The starting design is a 116-residue nanobody that sits against a helical stretch of V-type ATP synthase subunit F from Fusobacterium nucleatum subsp. nucleatum, touching it with all three CDR loops and part of the framework. Every structure and binding outcome here comes from prediction, and none has been measured.

Target sequence: MKLMYKIAVIGDKDSVLAFKILGVDVFITLDAQEARKTIDRIAKENYGIIFVTEQLAKDIPETIKRYNSEIIPAVILIPSNKGSLNIGLTNIDKNVEKAIGSKIM

Starting nanobody: QLQLVESGGGLVQAGGSMRLSCAASGSIGNLITGWHRQAPGKQRELVAAILSRNTVYDDSVKGRFTISRDNTKNTVYLQMNSLKVEDTAVYYCARFNPFGWGDAYWGQGTQVTVSS

Here is the predicted structure of the unmutated complex.
């Protein structure tokens, strides 16, 4: 039986700060080394979803790939507020909506 | 199509107050509305945002600025008190989804100039 999971977002302040209004835990960093450490640390905590901005994810590809086969946490890329760096990295799909719950819908 | 129109900017002395308005045409539903600012030579930054009754502020403006919404007028306000010269910027209203900034709606901006 799974416990309730939290949601995190990691990236630059201007892309991620607004997520606080949605009850998402916000981790602000632009440093690749700090981002890797933070993701690997919180992946062992009660987070079901970890959002990472595309600009930051570009600098930590092996960390992102480490979680590609994991069911939990789901590491999902989001665009920065300065626009998408890569079209394929910006899609939010139905799996995100299911993890957040049907009540948002 | 959603359109956002900012008003209320201008020249003000340091220590003064000013209120910006962002009027929306079309559905504003339950979307996040925020005020961003861009000073000359700097990157645009989020100043404040509102969704329903929840708000968030950049630390540099907390306690001085207040964001609020009047749903009957489809208008979001930014009350700016104790203004400082470093608050000088073009202020933009935005309606946005933090999951997908490419679909954000931006106003044309209103200049706020704080003189010493």
């Amino acid at each position: 039986m799974k416990l309730m999971y939290k949601i995190a977002v990691i990236g630059d302040k201007d892309s991620v700060l607004a997520f606080k209004i949605l009850g998402v835990d916000v981790f602000i960093t632009l440093d690749a080394q700090e981002a890797r450490k933070t993701i690997d640390r919180i992946a062992k905590e009660n987070y079901g979803i970890i959002f990472v901005t595309e600009q930051l994810a570009k600098d930590i590809p092996e960390t992102i790939k480490r979680y590609n086969s994991e069911i939990i946490p789901a590491v999902i890329l989001i665009p920065s507020n300065k626009g998408s760096l890569n079209i394929g990295l910006t899609n939010i799909d139905k799996n995100v909506e299911k993890a957040i719950g049907s009540k948002i819908m | 199509q959603l359109q956002l129109v900012e008003s209320g900017g201008g020249l003000v002395q340091a220590g003064g107050s000013m209120r910006l308005s962002c009027a929306a045409s079309g559905s504003i539903g339950n979307l996040i509305t925020g005020w961003h600012r861009q000073a000359p030579g700097k990157q645009r930054e989020l100043v404040a945002a509102i969704l329903s009754r929840n708000t968030v502020y950049d630390d540099s403006v907390k306690g001085r600025f207040t964001i609020s919404r009047d749903n009957t007028k489809n208008t979001v306000y930014l009350q700016m008190n104790s203004l400082k010269v470093e608050d000088t910027a073009v202020y933009y209203c935005a309606r946005f989804n933090p999951f997908g900034w490419g679909d954000a709606y931006w106003g044309q901006g209103t200049q706020v100039t704080v003189s010493s």

Numbering runs sequentially along each chain, without an antibody scheme. The binder's Ile32 in CDR1 and Leu51 and Asn54 in CDR2 gather around target Ile21. Further along CDR2, Val56 lies against target Leu17 and Lys20, and Asp58 forms a salt bridge with target Lys13. Framework Leu46 covers target Leu17 and Ala18 and makes a backbone hydrogen bond to target Asp14, which sits near the like-charged binder Glu45. From CDR3, Phe96 meets target Ala18, Pro98 meets Phe19, Phe99 nestles among Phe19, Phe51 and Ile92, and Trp101 rests on Asn81.

Trial 1 mutates the binder's isoleucine 32 to glutamate, valine 56 to glutamate and proline 98 to phenylalanine, and predicted binding is greatly reduced against the baseline, here the starting design. The mutant cannot be placed reliably, so its contacts are unknown. Putting charges where hydrophobic side chains met target Ile21 and Leu17 is a plausible cost, as is losing proline's constraint on CDR3.

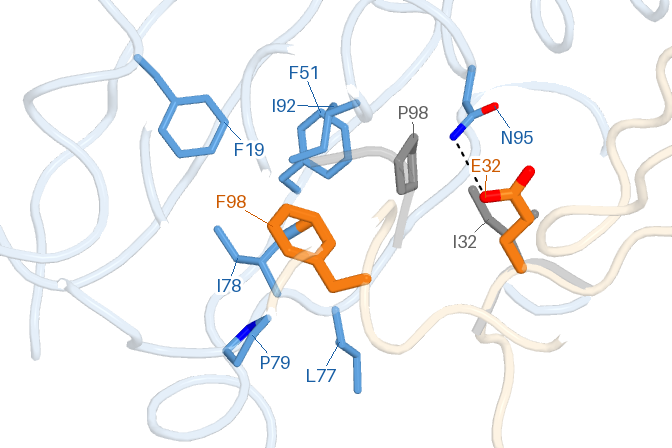
Proline 98 to phenylalanine and isoleucine 32 to glutamate, with the old binder overlaid on the new pose: old side chains gray, new ones orange, and target residues, including Phe19, Phe51 and Ile92, blue. The close-ups each come from a single predicted structure, whose polar contacts are dashed; the discussion ignores those that don't recur across predictions.

Trial 2, with isoleucine 50 to leucine, phenylalanine 96 to isoleucine and tryptophan 101 to methionine, is predicted to be severely damaging. Binder Ile50 only grazes target Ile21, whereas the two aromatic rings lie on target Ala18 and Asn81. Their broad surfaces may be missed, but the new pose is too uncertain to tell.

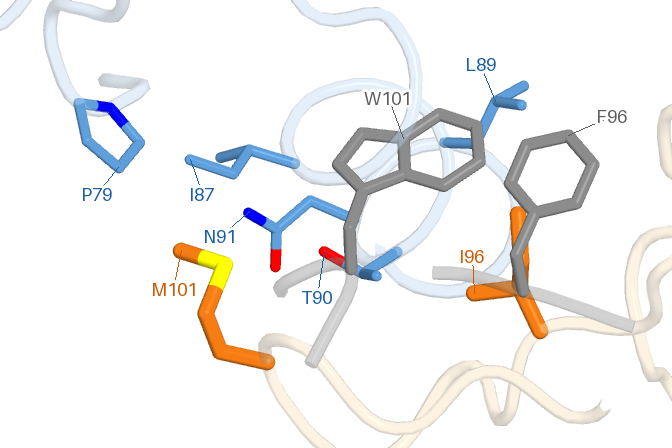
Tryptophan 101 to methionine and phenylalanine 96 to isoleucine in overlay, with target Pro79, Ile87 and Leu89.

In trial 3, asparagine 54 goes to tryptophan, valine 56 to tyrosine and tryptophan 101 to tyrosine, and predicted binding is sharply reduced. No dependable complex emerges. Large rings in place of compact CDR2 residues could crowd the target helix at Leu17, Lys20 and Ile21.

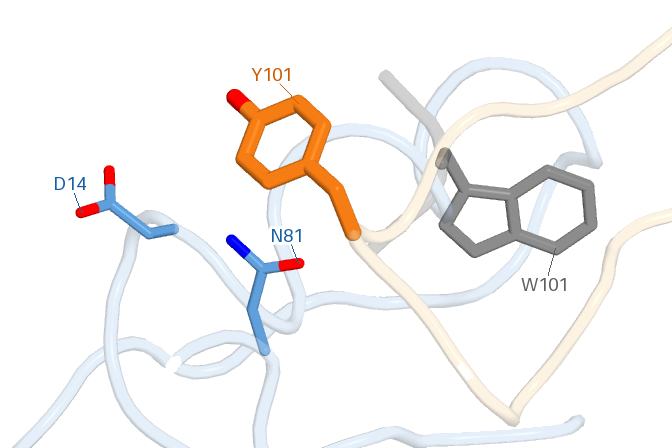
Tryptophan 101 to tyrosine in overlay, with target Asp14 and Asn81.

Trial 4 combines alanine 49 to methionine, valine 56 to methionine and tryptophan 101 to leucine, a set predicted to be highly damaging. Binder Ala49 just brushes target Ile21 and Val56 already reaches the helix, so longer side chains may lack room. With the docking unresolved, the lost tryptophan is an equally good suspect.

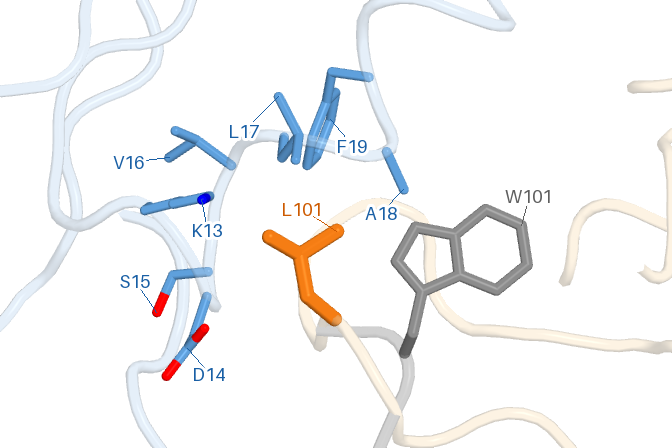
Tryptophan 101 to leucine in overlay, with target Lys13 through Phe19.

With leucine 51 to glycine, tryptophan 101 to phenylalanine and alanine 104 to serine in trial 5, predicted binding is much reduced. Glycine removes a side chain that touched target Ile21, while binder Ala104 had no lasting contact to lose, and the new placement is unreliable. Each replacement of Trp101 has accompanied a large loss, although always alongside other mutations.

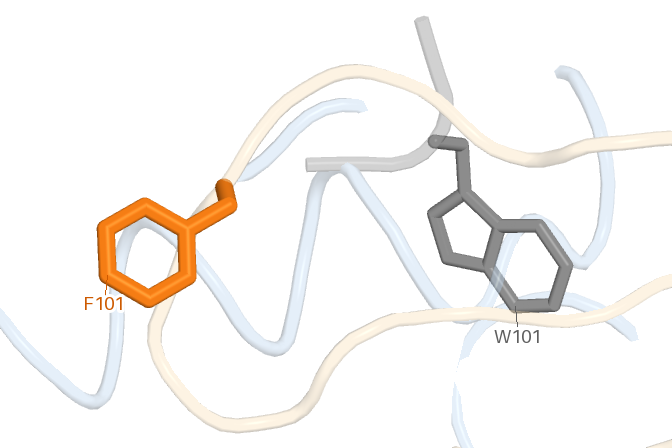
Tryptophan 101 to phenylalanine in overlay, with no target residue near enough to draw.

Trial 6 changes asparagine 54 to leucine, threonine 55 to tyrosine and phenylalanine 99 to glutamate, and is predicted to be very damaging. The first two sit by target Ile21, the threonine only marginally. There is no trustworthy new pose, but glutamate seems the likeliest problem, since a carboxylate is costly to bury among target Phe19, Phe51 and Ile92.

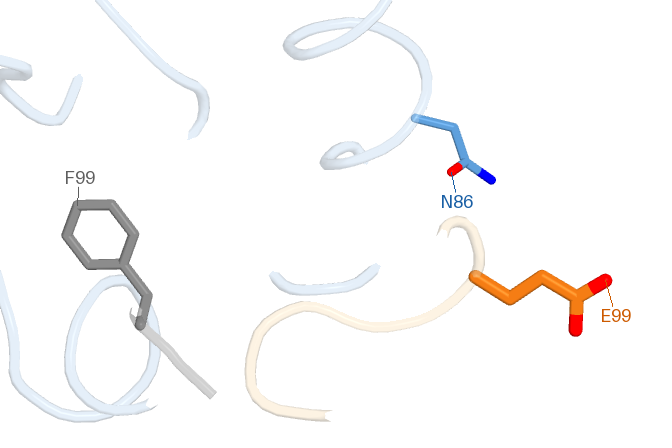
Phenylalanine 99 to glutamate in overlay, with target Asn86.

Alanine 49 to methionine and isoleucine 50 to tyrosine make up trial 7, where predicted binding is heavily reduced. Both original residues merely skim target Ile21, so their contacts hardly explain why the mutant finds no convincing placement. Added bulk might disturb the base of CDR2. The starting design remains the baseline.

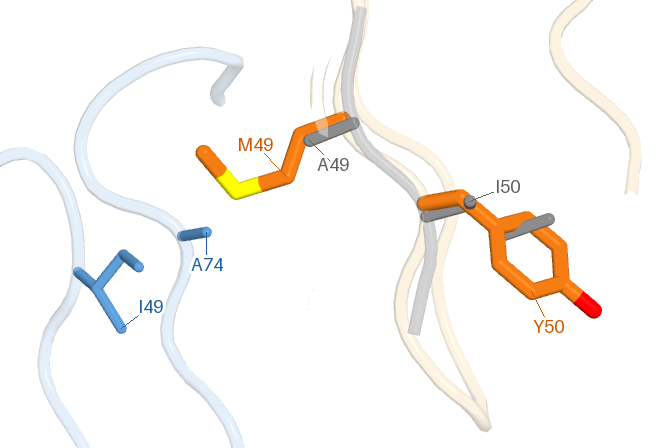
Alanine 49 to methionine and isoleucine 50 to tyrosine in overlay, with target Ile49 and Ala74.

Trial 8 brings isoleucine 32 to phenylalanine, threonine 33 to serine and asparagine 54 to lysine, and predicted binding is slightly improved. Where isoleucine met target Ile21 alone, the ring spans the hydrophobic patch of Ala18, Ile21 and Leu22. Binder Lys54 keeps the Ile21 contact, and position 33 stays off the interface. In the framework, His36 gains a hydrogen bond and Arg44 a salt bridge to target Asp14, while Glu45 is no longer close to that acid. Either packing or electrostatics could account for the gain. All three mutations enter the baseline.

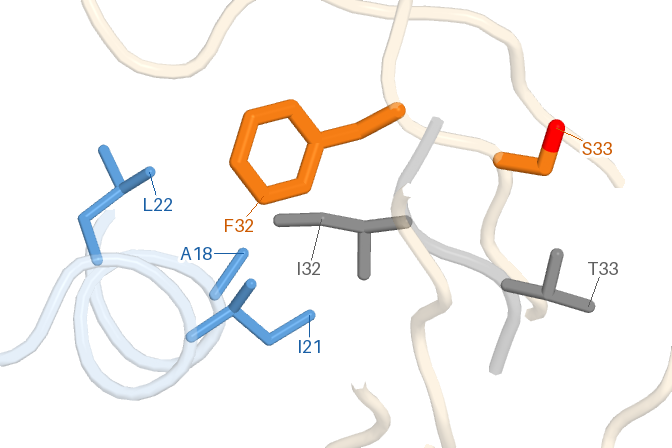
Isoleucine 32 to phenylalanine and threonine 33 to serine, with target Ala18, Ile21 and Leu22.

In trial 9, isoleucine 28 to serine, lysine 54 to arginine and glycine 102 to glutamate are together predicted to be advantageous. Binder Arg54 holds target Ile21 and also reaches Ile104, perhaps thanks to its longer side chain and flat tip. Binder Glu102 glances off target Pro79, and position 28 has no persistent contact either way. The His36 and Arg44 links to target Asp14 disappear, suggesting that they are dispensable. This design becomes the baseline.

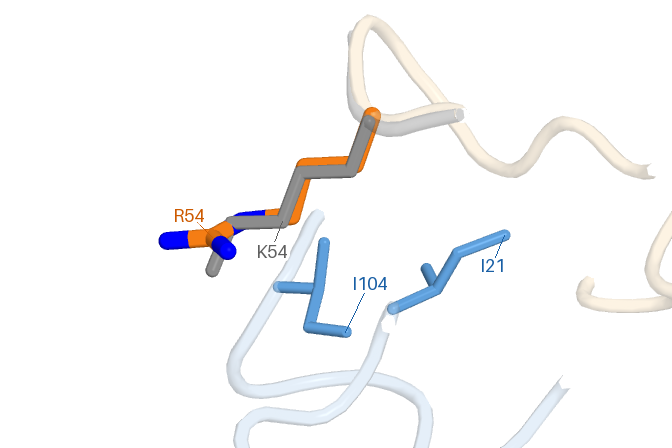
Lysine 54 to arginine in overlay, with target Ile21 and Ile104.

Trial 10 returns phenylalanine 32 to isoleucine and changes glycine 100 to alanine, and predicted binding is improved a little. Contact from position 32 to target Ala18, Ile21 and Leu22 becomes faint, and position 100 loses its slight touch on Pro79, while binder Leu46 regains target Ala18. These contacts do not readily explain the gain, though alanine might steady CDR3 by restricting its backbone. Both mutations are carried forward.

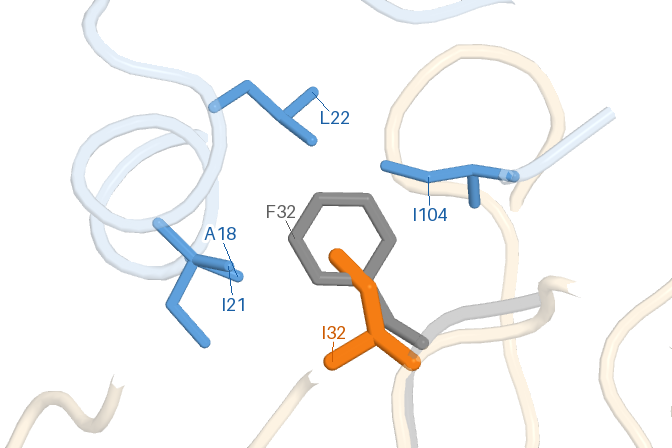
Phenylalanine 32 to isoleucine, with target Ala18, Ile21, Leu22 and Ile104.

Asparagine 30 to glycine, isoleucine 32 to phenylalanine and arginine 54 to lysine leave predicted binding essentially unchanged in trial 11. The ring again covers target Ala18, Ile21 and Leu22, and binder His36 and Arg44 rejoin target Asp14. However, lysine lacks the hydrogen bond that the baseline's Arg54 makes to the backbone of target Ile21. Binder Phe99 also loses target Ile92 and Ile100, and position 30 no longer brushes Met105. The gains and losses may cancel, and the baseline stands.

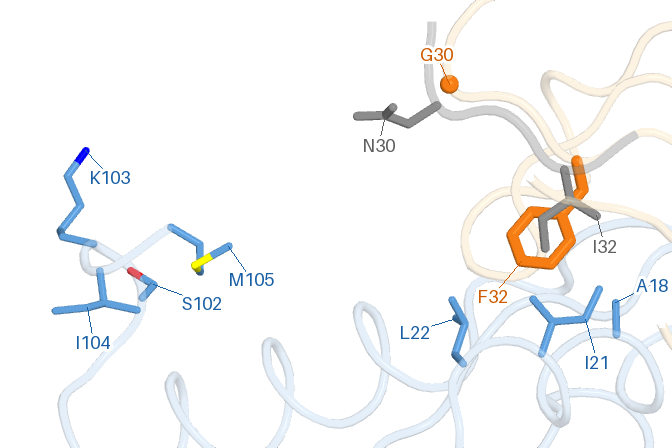
Isoleucine 32 to phenylalanine and asparagine 30 to glycine, with target Ala18, Ile21, Leu22 and Ser102 through Met105.

Trial 12 takes asparagine 30 to isoleucine and leucine 31 to phenylalanine, and predicted binding is drastically reduced. Binder Asn30 scarcely reaches target Met105 and Leu31 has no regular partner, so lost contacts offer little explanation. The mutant's pose is uncertain, possibly because the bulkier pair reshapes CDR1.

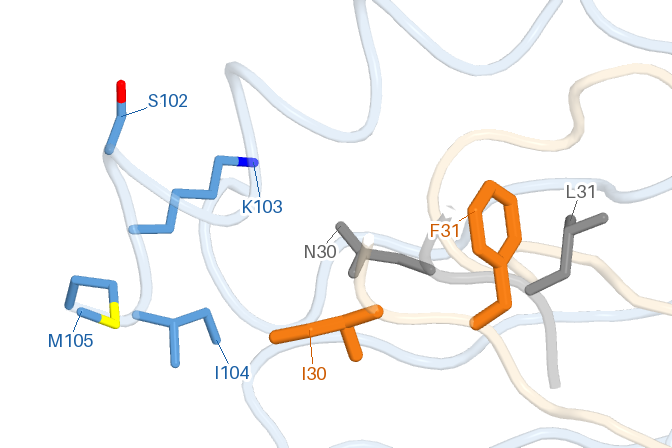
Asparagine 30 to isoleucine and leucine 31 to phenylalanine in overlay, with target Ser102 through Met105.

For trial 13, leucine 51 to tyrosine with glutamate 102 to proline is predicted to be damaging. The tyrosine keeps target Ile21 and adds Leu22, which binder Ile32 and Pro98 now also engage, and the new proline settles on target Pro79. Against that, binder Phe99 loses target Ile100. The extra contacts may come at the expense of how CDR3 seats, and neither mutation is kept.

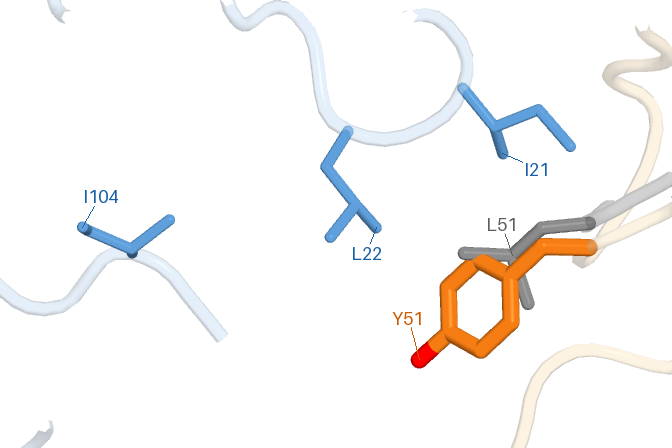
Leucine 51 to tyrosine, with target Ile21, Leu22 and Ile104.

Trial 14 pairs arginine 54 to valine with phenylalanine 99 to methionine, and predicted binding is strongly reduced. Valine's side chain cannot hydrogen-bond to the backbone of target Ile21, and flexible methionine may be a poor substitute for a ring among target Phe19, Phe51, Ile78, Ile92 and Ile100. The complex is poorly defined, and the two effects cannot be separated.

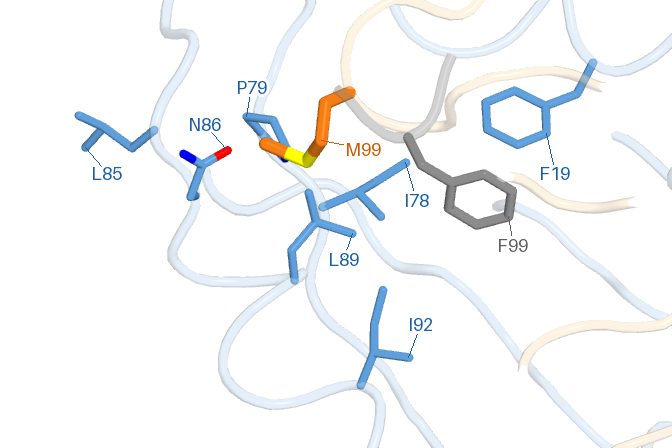
Phenylalanine 99 to methionine, with target residues including Phe19, Ile78 and Ile92.

In trial 15, isoleucine 32 goes to phenylalanine and aspartate 103 to tyrosine, and predicted binding is reduced. The phenylalanine firms up contact with target Ala18, Ile21 and Leu22, binder His36 bonds to target Asp14, and position 103 remains without a stable partner. Meanwhile binder Phe99 trades target Ile100 for Leu22, and binder Lys62 approaches the like-charged target Lys20. Either shift could contribute to the loss, and the baseline is retained.

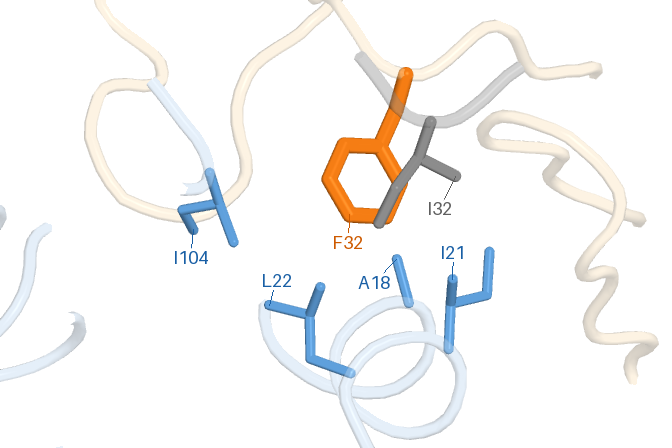
Isoleucine 32 to phenylalanine, with target Ala18, Ile21, Leu22 and Ile104.

The best design overall is the one from trial 10, whose predicted binding is greatly improved over the start, with an interface modelled at moderate confidence. It carries isoleucine 28 to serine, threonine 33 to serine, asparagine 54 to arginine, glycine 100 to alanine and glycine 102 to glutamate.

Final nanobody: QLQLVESGGGLVQAGGSMRLSCAASGSSGNLISGWHRQAPGKQRELVAAILSRRTVYDDSVKGRFTISRDNTKNTVYLQMNSLKVEDTAVYYCARFNPFAWEDAYWGQGTQVTVSS

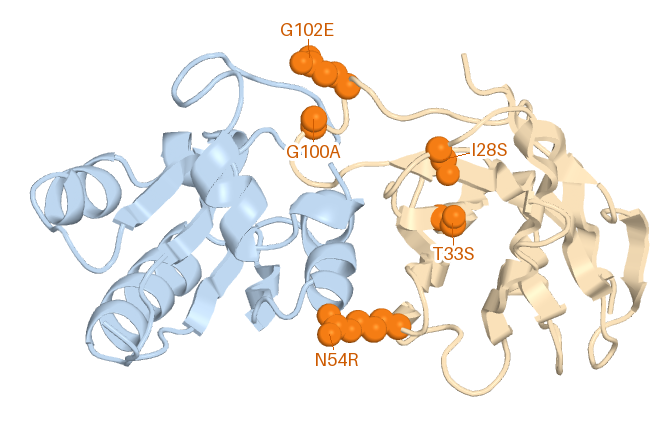
The whole final complex, with the target pale blue, the binder pale orange and side chains that differ from the start as orange spheres.

The predictions favor a binder that covers the hydrophobic face of the target helix from Leu17 to Ile21, using aliphatic Leu46, Leu51 and Val56 together with Phe96 and Pro98. They favor an aromatic ring at binder position 99, seated among target Phe19, Phe51, Ile78, Ile92 and Ile100, and tryptophan at 101, lying against target Ser15, Ser80 and Asn81 and hydrogen-bonding to the Ser15 backbone. Polar contacts complete the site: arginine at binder position 54 both touches target Ile21 and bonds to its backbone, while the binder's acidic Glu45 and Asp58 pair with target Lys13. Position 32 accommodates isoleucine or phenylalanine, with no consistent benefit from the larger ring.

Because the mutations always come in groups, what to avoid is an inference. The predictions disfavor acids at the binder's hydrophobic contacts, added bulk at positions 30, 31, 49, 50 and 56, replacement of Phe99 or Trp101, and extra contacts that come with a looser fit for Phe99.